The starting design was an antibody Fv directed against a DUF4325 domain-containing protein from a Chloroflexota bacterium, and it sat across a mostly helical face.

Target sequence: MDIALQAEPLYKDGSRSAGAQFAARLMAYLSESPDNRVVIDFSGVRTLGTGFADEAFGRLFLRLGAATFLSQLTFSNATRTVAASIDRAITMRVDSGASPEQFNNKVDS

Starting design: VH: QVQLVQSGAEVKKPGSSVKVSCKASGYDIIVFVINWVRQAPGQGLEWIGQINAFSGKTNYNAKFQGRVTITVDKSTTTAYMELSSLRSEDTAVYFCAGYLGVLPKNFGHYWGQGTTVTVSS VL: DIQMTQSPSSLSASVGDRVTITCKASQDVSYYLAWYQQKPGKAPKFLIYYIDILRWGVPDRFSGSGSGTDFTLTISSLQPEDFATYFCQQVNDYPLTFGQGTKLEIK

Co-folded model of the target and the binder:
Amino acid sequence: MDIALQAEPLYKDGSRSAGAQFAARLMAYLSESPDNRVVIDFSGVRTLGTGFADEAFGRLFLRLGAATFLSQLTFSNATRTVAASIDRAITMRVDSGASPEQFNNKVDS
Amino acid sequence: QVQLVQSGAEVKKPGSSVKVSCKASGYDIIVFVINWVRQAPGQGLEWIGQINAFSGKTNYNAKFQGRVTITVDKSTTTAYMELSSLRSEDTAVYFCAGYLGVLPKNFGHYWGQGTTVTVSS
Amino acid sequence: DIQMTQSPSSLSASVGDRVTITCKASQDVSYYLAWYQQKPGKAPKFLIYYIDILRWGVPDRFSGSGSGTDFTLTISSLQPEDFATYFCQQVNDYPLTFGQGTKLEIK
Repeated sequence: MDIALQAEPLYKDGSRSAGAQFAARLMAYLSESPDNRVVIDFSGVRTLGTGFADEAFGRLFLRLGAATFLSQLTFSNATRTVAASIDRAITMRVDSGASPEQFNNKVDS
Repeated sequence: QVQLVQSGAEVKKPGSSVKVSCKASGYDIIVFVINWVRQAPGQGLEWIGQINAFSGKTNYNAKFQGRVTITVDKSTTTAYMELSSLRSEDTAVYFCAGYLGVLPKNFGHYWGQGTTVTVSS
Repeated sequence: DIQMTQSPSSLSASVGDRVTITCKASQDVSYYLAWYQQKPGKAPKFLIYYIDILRWGVPDRFSGSGSGTDFTLTISSLQPEDFATYFCQQVNDYPLTFGQGTKLEIK
């Protein structure tokens, strides 16, 4: 399954709720079979809203688990800014599952 | 709370080996690429190698090829770096550093506290 | 191997000063350039990756810029906790390599 994210109605909506709906569609498809693959094409995507990225990718990473996420989901054509937004969304969820103190700390915590 | 906790200081003789551990807590190590870095006294940082904990793929600095082995034990959520044929110039603090394997070409969002290895006759 | 050369090797400054540290790669490293802060006896702390992306929780007085082979770390208004050694690092090609460091001292 190939998804052109720029054209995706849920991306165009861009809300946190739309991100959650996007994640639910990915979750349903990817959980059906280990052979299912999704490629998300970020061509033309300049930014990701914080809430959308958190729901679509951050929480998706936790719900799918690392093995499924890393093996069945591929990102293509992301700019460094978009790639960093995805990283931040996933890292914040990984850190939130770790400790509130780590999540709330500044650089010198 | 993702933490990387390393094994304690080691004093070694030339010609011996050392195996330093790096235990991930707060999240499963499988999500990380684990790098190993060393810092000799008063010196800069030198990359030793890395392991992708998900795939098991390793990359080594050619300077250490043949003397270093980096492994992961997923059941204990621990990475290891073993350096053999130790010399006095291997005296350094050894760090593990990890990042989520989702992004291409990154290094160390999380760092271990360091392990001092002293090689002396 | 890609050599990373920092300038200056040491620098004295006062609280409130604007500080600039440069890093030059011997080959093009694209945008795969990171900056670290290290205090004595501590592990390096990750500040910036992909030239100019601040790690979550890094104060916005830190910024990065540059492209290709020439990169800059800027601290817009030094705070007491910013006195440390700073390293750049390329992660474009193996072996991954660090700059020699820039020691930032209180004047």

Residues are numbered sequentially along each chain, not by an antibody convention. All structures, and every judgment that a mutation strengthened, weakened or preserved binding, were computed rather than measured.

Heavy-chain Tyr27, Val31, Phe54, Leu100 and Val102 covered a hydrophobic target surface that included Phe61, Phe69, Leu70, Phe75, Ile90 and Val94, while heavy-chain Tyr110 hydrogen-bonded to target Asp95. The light chain met a more polar region, where its Asp52 formed a salt bridge with target Arg80 and its Tyr49 hydrogen-bonded to target Asp87.

The heavy-chain V102I+L103F mutant's predicted affinity rose above that of the starting design. In CDR-H3, Ile102 kept valine's contacts with target Phe61, Phe69, Phe75 and Ile90. Phe103 retained target Ala83 but exchanged Asp87 for Phe75 and Ile86. The larger side chains probably filled this nonpolar surface better, although neither was tested alone. This mutant became the current lead.

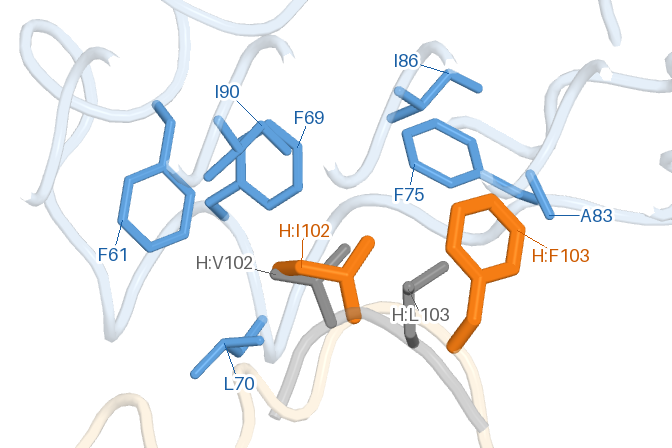
Heavy-chain V102I+L103F, with old side chains in gray, new ones in orange, and target residues including Phe61, Phe75 and Ile86 in blue. Here and below, any dashes link polar atoms that lie close in one sampled model; a bond that most other predictions lack is treated as absent in the text.

For heavy-chain L100P, binding was expected to fall. Leu100 had rested against target Ile90, Thr91 and Val94, whereas proline only grazed Asp87 and Thr91. A new hydrogen bond from heavy-chain His109 to target Asp87 apparently could not repay the lost packing.

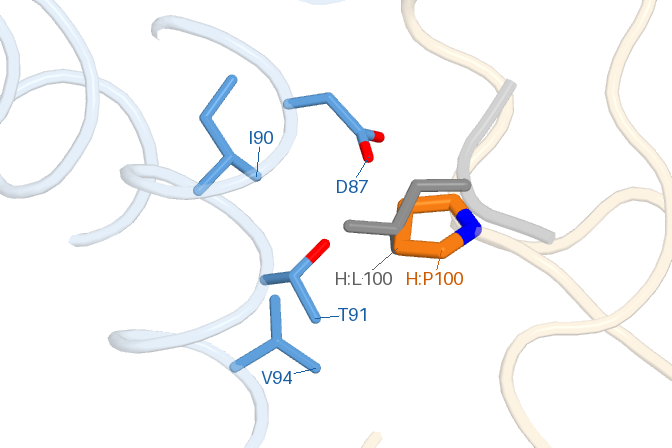
Heavy-chain L100P beside target Asp87, Ile90, Thr91 and Val94.

In the heavy-chain L100F + light-chain D52T mutant, modelled recognition of the target was poorer than in the current lead. Phe100 preserved leucine's contacts, but neutral Thr52 gave up the salt bridge to target Arg80. A backbone hydrogen bond between heavy-chain Gln1 and target Asp95 also disappeared. Lost charge pairing was a plausible cause, though phenylalanine's bulk may have contributed.

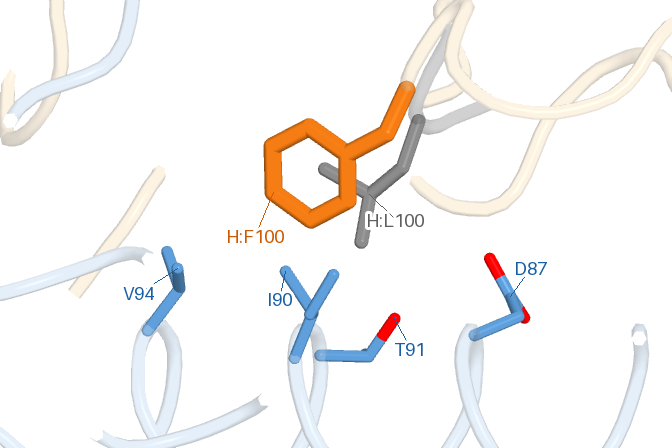
Heavy-chain L100F with target Ile90, Thr91 and Val94.

The heavy-chain G101V+I102Y mutant's affinity was estimated to be far lower than that of the current lead. Val101 settled against target Leu70, which glycine had only brushed. Tyr102 kept target Phe69 and Phe75 but lost Phe61 and Ile90, suggesting that a long, hydroxyl-tipped ring fitted this hydrophobic cluster poorly.

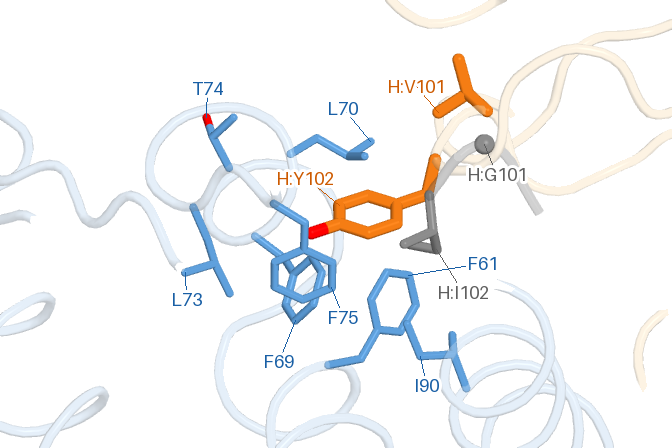
Heavy-chain G101V+I102Y among target Phe61, Phe69, Leu70, Phe75 and Ile90.

The heavy-chain L100Y mutant's predicted affinity sank far below that of the current lead. Tyrosine still reached target Ile90, Thr91 and Val94, but heavy-chain Ile102 lost its contact with Ile90. The larger, more polar side chain may have disturbed its neighbour's packing.

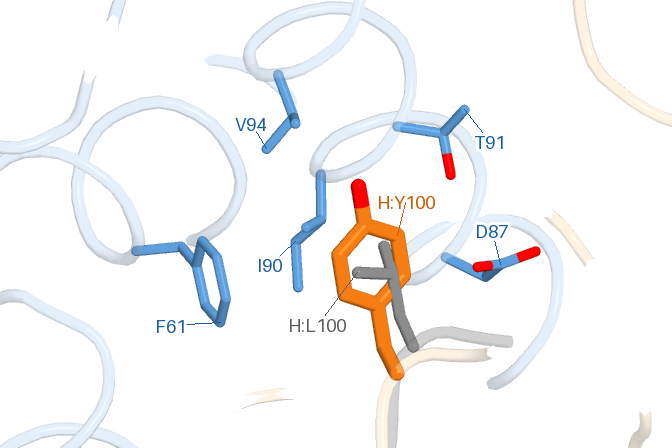
Heavy-chain L100Y near target Phe61, Ile90, Thr91 and Val94.

For heavy-chain I30M + light-chain D52W, binding was expected to fall sharply. Met30 lost isoleucine's marginal contact with target Ala66 and Leu70, and Trp52 lay against target Arg80 without pairing with its charge. Heavy-chain Val31 traded target Phe61 for Leu70, and heavy-chain Leu100 left target Ile90 and Thr91, so the disruption appeared to spread beyond the mutated sites.

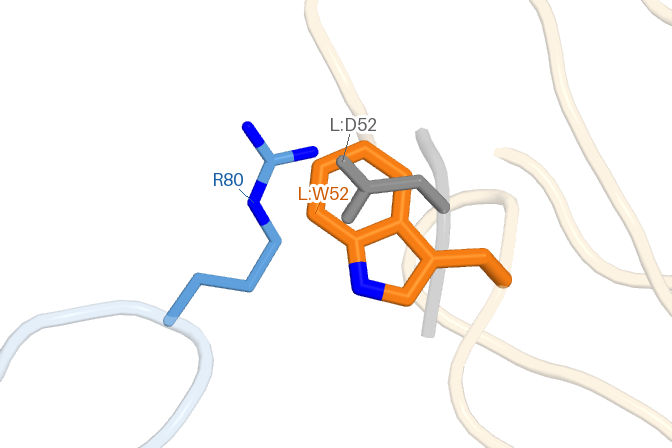
Light-chain D52W beside target Arg80.

In the light-chain Y49L+Y50Q mutant, computed recognition was poorer than in the current lead. Framework Tyr49 had touched target Ala84 and hydrogen-bonded to Asp87; leucine, shorter and without a hydroxyl, did neither. Gln50 kept the backbone hydrogen bond to target Arg80 but no longer packed against it. Either loss could have mattered.

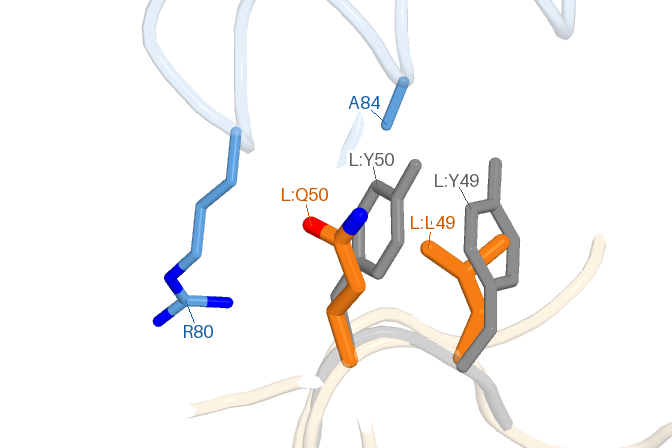
Light-chain Y49L+Y50Q near target Arg80 and Ala84, with the old binder superposed on the new pose.

The heavy-chain F103Q mutant's affinity was estimated to be much lower than that of the current lead. Phenylalanine had contacted target Phe75, Ala83 and Ile86, of which glutamine retained only Ala83. A polar amide seemed a poor substitute for an aromatic ring on this nonpolar patch.

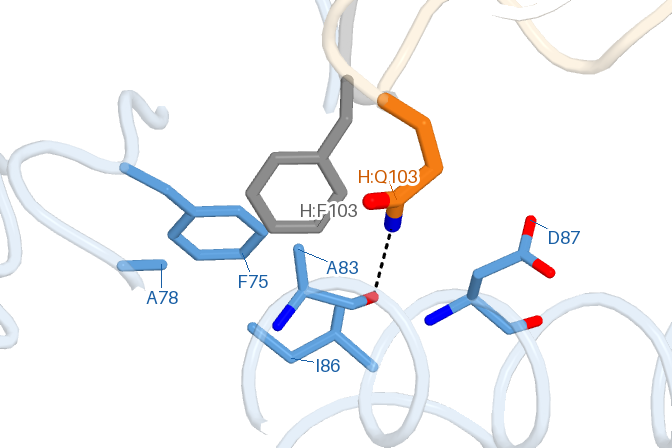
Heavy-chain F103Q with target Phe75, Ala83 and Ile86.

The predicted affinity of the heavy-chain F103Q + light-chain L96F mutant dropped far below that of the current lead. Gln103 again lost target Phe75 and Ile86. Position 96, in CDR-L3, made no stable target contact as either residue and offered no evident rescue.

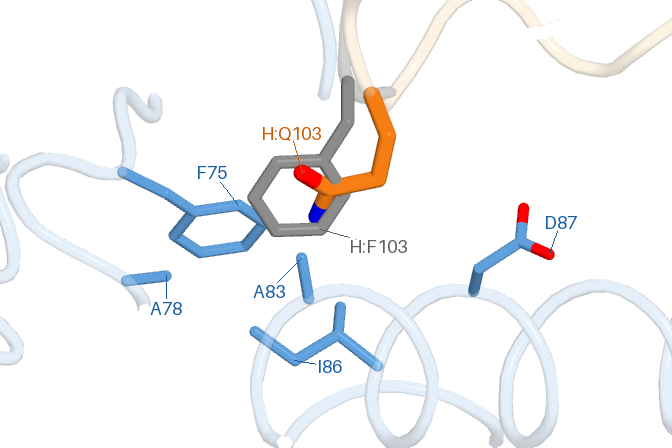
Heavy-chain F103Q in the double mutant, near target Phe75, Ala83 and Ile86.

For heavy-chain Y110L + light-chain I53E, binding was expected to weaken. Glu53 kept target Ala84 and added a salt bridge to Arg88, while light-chain Tyr49 gained packing against target Asp87. However, Leu110 lost tyrosine's hydrogen bond and packing with target Asp95. Heavy-chain Gln1 also lost its bond to that aspartate, and heavy-chain Leu100 left target Val94. These losses probably outweighed the new charge pair.

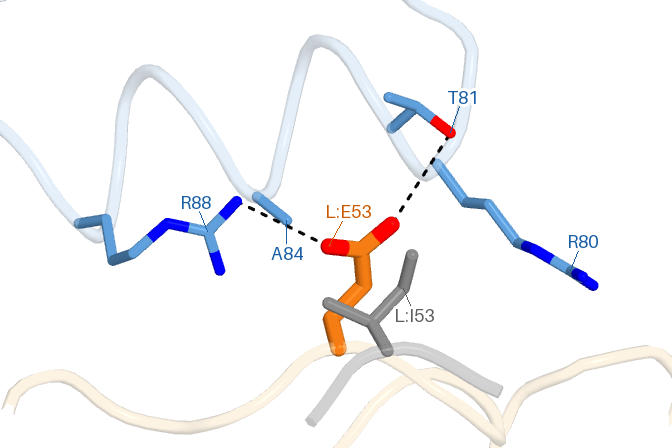
Light-chain I53E near target Arg80, Ala84 and Arg88.

In the heavy-chain H109T mutant, modelled recognition was improved over the current lead. This CDR-H3 position skimmed target Asp87 as histidine and Thr91 as threonine, contacts too faint to explain the gain. The mutation was carried forward.

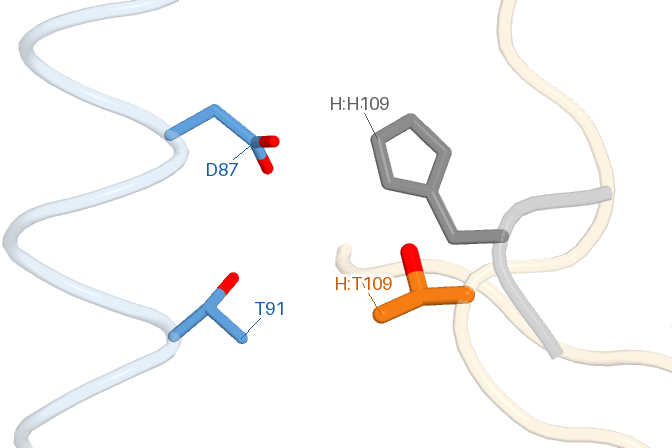
Heavy-chain H109T beside target Asp87 and Thr91.

The affinity of the heavy-chain F54W + light-chain Y50W mutant was estimated to be lower than that of the current lead. In CDR-H2, Trp54 kept target Ala67 but lost Leu70 and Ser71. Trp50 held target Arg80 and added Ala83 and Ala84, and light-chain Arg55 gained a salt bridge to target Asp95. Meanwhile, light-chain Tyr49 lost target Ala84 and heavy-chain Phe103 lost target Ala78. The bulky indoles may have displaced more useful packing than they supplied.

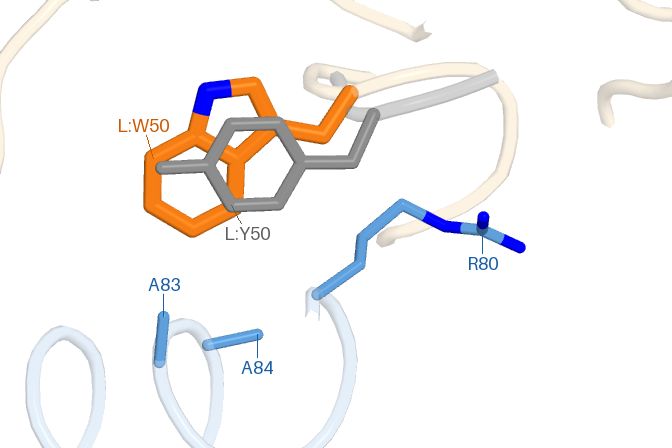
Light-chain Y50W with target Arg80, Ala83 and Ala84.

The heavy-chain V31I+G101V mutant's predicted affinity stayed about level with that of the current lead, which was retained. In CDR-H1, Ile31 kept target Phe61 and exchanged Ala66 for Val94, which heavy-chain Leu100 relinquished. Val101 again met target Leu70. Its tolerance here suggested that tyrosine had been the main liability in G101V+I102Y.

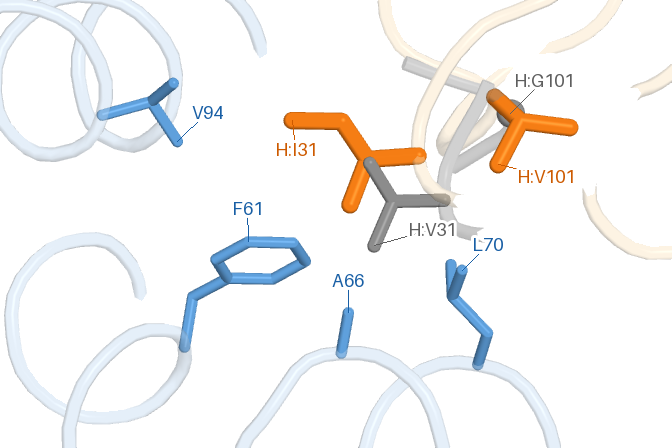
Heavy-chain V31I+G101V among target Phe61, Ala66, Leu70 and Val94.

For heavy-chain V31I+F32L, binding was expected to rise. Ile31 again took over target Val94 from heavy-chain Leu100, while position 32 had no stable target contact before or after. Heavy-chain Ile30 gained packing against target Ala66 and Ala67, as did heavy-chain Gln1 against target Asp95. Since V31I had brought no net gain alongside G101V, the smaller Leu32 may have helped CDR-H1 settle. Both mutations entered the current lead.

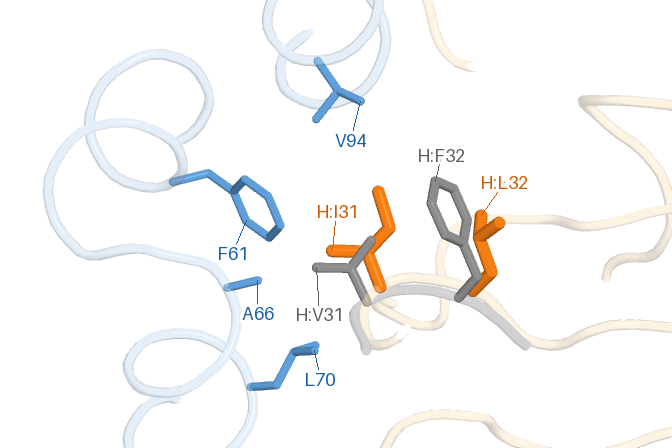
Heavy-chain V31I+F32L near target Phe61, Ala66, Leu70 and Val94.

In the heavy-chain F54Y+I102P mutant, computed recognition was far poorer than in the current lead. Tyr54 hydrogen-bonded to the backbone of target Ala66 and Ala67 but lost Ser71, and Pro102 exchanged target Phe61 for Leu70. The binder shifted, making new contacts elsewhere but pulling heavy-chain Tyr27 off target Phe61 and Leu62. Proline's constrained backbone may have reshaped CDR-H3, although its effect was not isolated.

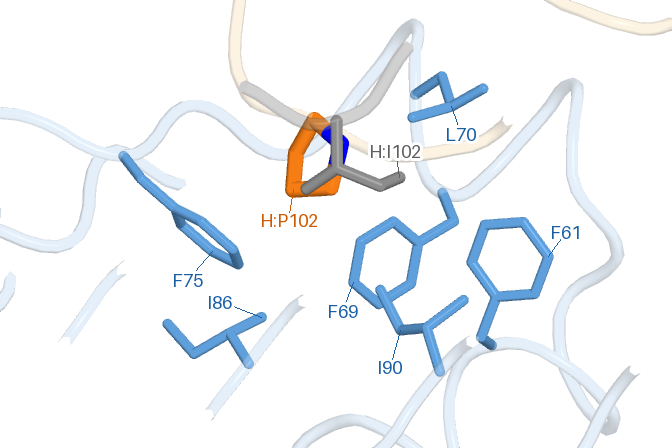
Heavy-chain I102P among target Phe61, Phe69, Leu70, Phe75 and Ile90.

The heavy-chain A53S+N106T mutant's affinity was estimated to be far lower than that of the current lead. Position 53 had no lasting target contact as either residue, and Thr106 lost only asparagine's glancing approach to target Asp87. The contacts did not account for so large a decline.

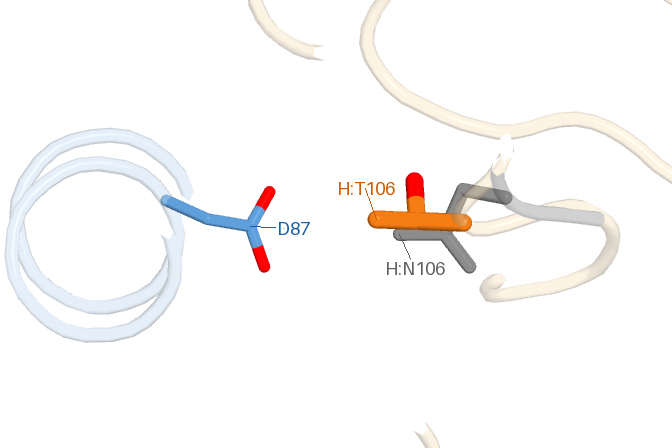
Heavy-chain N106T beside target Asp87.

The heavy-chain L100S+F103T mutant's predicted affinity sank far below that of the current lead. Leu100 had covered target Ile90 and Thr91, and Phe103 had covered target Phe75, Ala78, Ala83 and Ile86. The mutant could not be placed reliably, so its contacts were unknown, but small polar side chains presumably removed much of the hydrophobic anchoring.

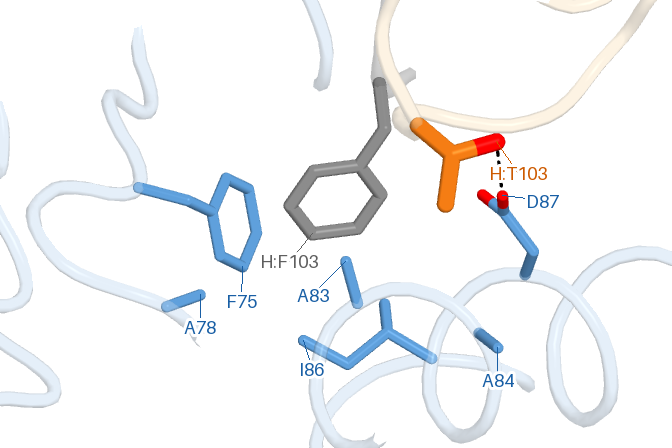
Heavy-chain F103T with target Phe75, Ala78, Ala83 and Ile86.

The best design overall carried heavy-chain V31I+F32L+V102I+L103F+H109T and an unchanged light chain. Its interface was modelled with confidence, and its predicted binding was far better than that of the starting design.

Final design: VH: QVQLVQSGAEVKKPGSSVKVSCKASGYDIIILVINWVRQAPGQGLEWIGQINAFSGKTNYNAKFQGRVTITVDKSTTTAYMELSSLRSEDTAVYFCAGYLGIFPKNFGTYWGQGTTVTVSS VL: DIQMTQSPSSLSASVGDRVTITCKASQDVSYYLAWYQQKPGKAPKFLIYYIDILRWGVPDRFSGSGSGTDFTLTISSLQPEDFATYFCQQVNDYPLTFGQGTKLEIK

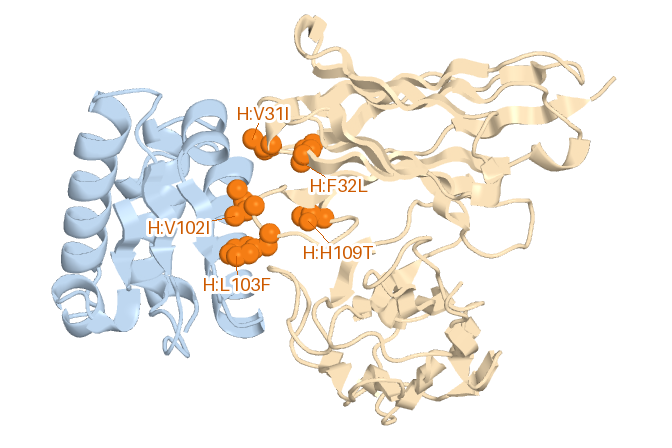
The final complex, with the target in pale blue, the binder in pale orange and side chains differing from the start as orange spheres.

Overall, the predictions favored a hydrophobic heavy-chain core flanked by polar contacts. In CDR-H3, this meant leucine at 100 against target Ile90 and Thr91, a branched aliphatic residue at 102 against target Phe61, Phe69, Phe75 and Ile90, and phenylalanine at 103 against target Phe75 and Ile86. Heavy-chain Tyr27, Ile30, Ile31 and Phe54 extended that surface, while Leu32 and Thr109 may have helped indirectly. At the rim, the favored designs paired heavy-chain Tyr110 with target Asp95, light-chain Tyr49 with target Asp87, and light-chain Tyr50 and acidic Asp52 with target Arg80. The predictions disfavored mutants with polar residues at heavy-chain 103, proline or aromatic rings at heavy-chain 100 or 102, or added tryptophans at the rim, though several of these changes were seen only in pairs. New hydrogen bonds or salt bridges did not rescue predicted binding when established packing was lost.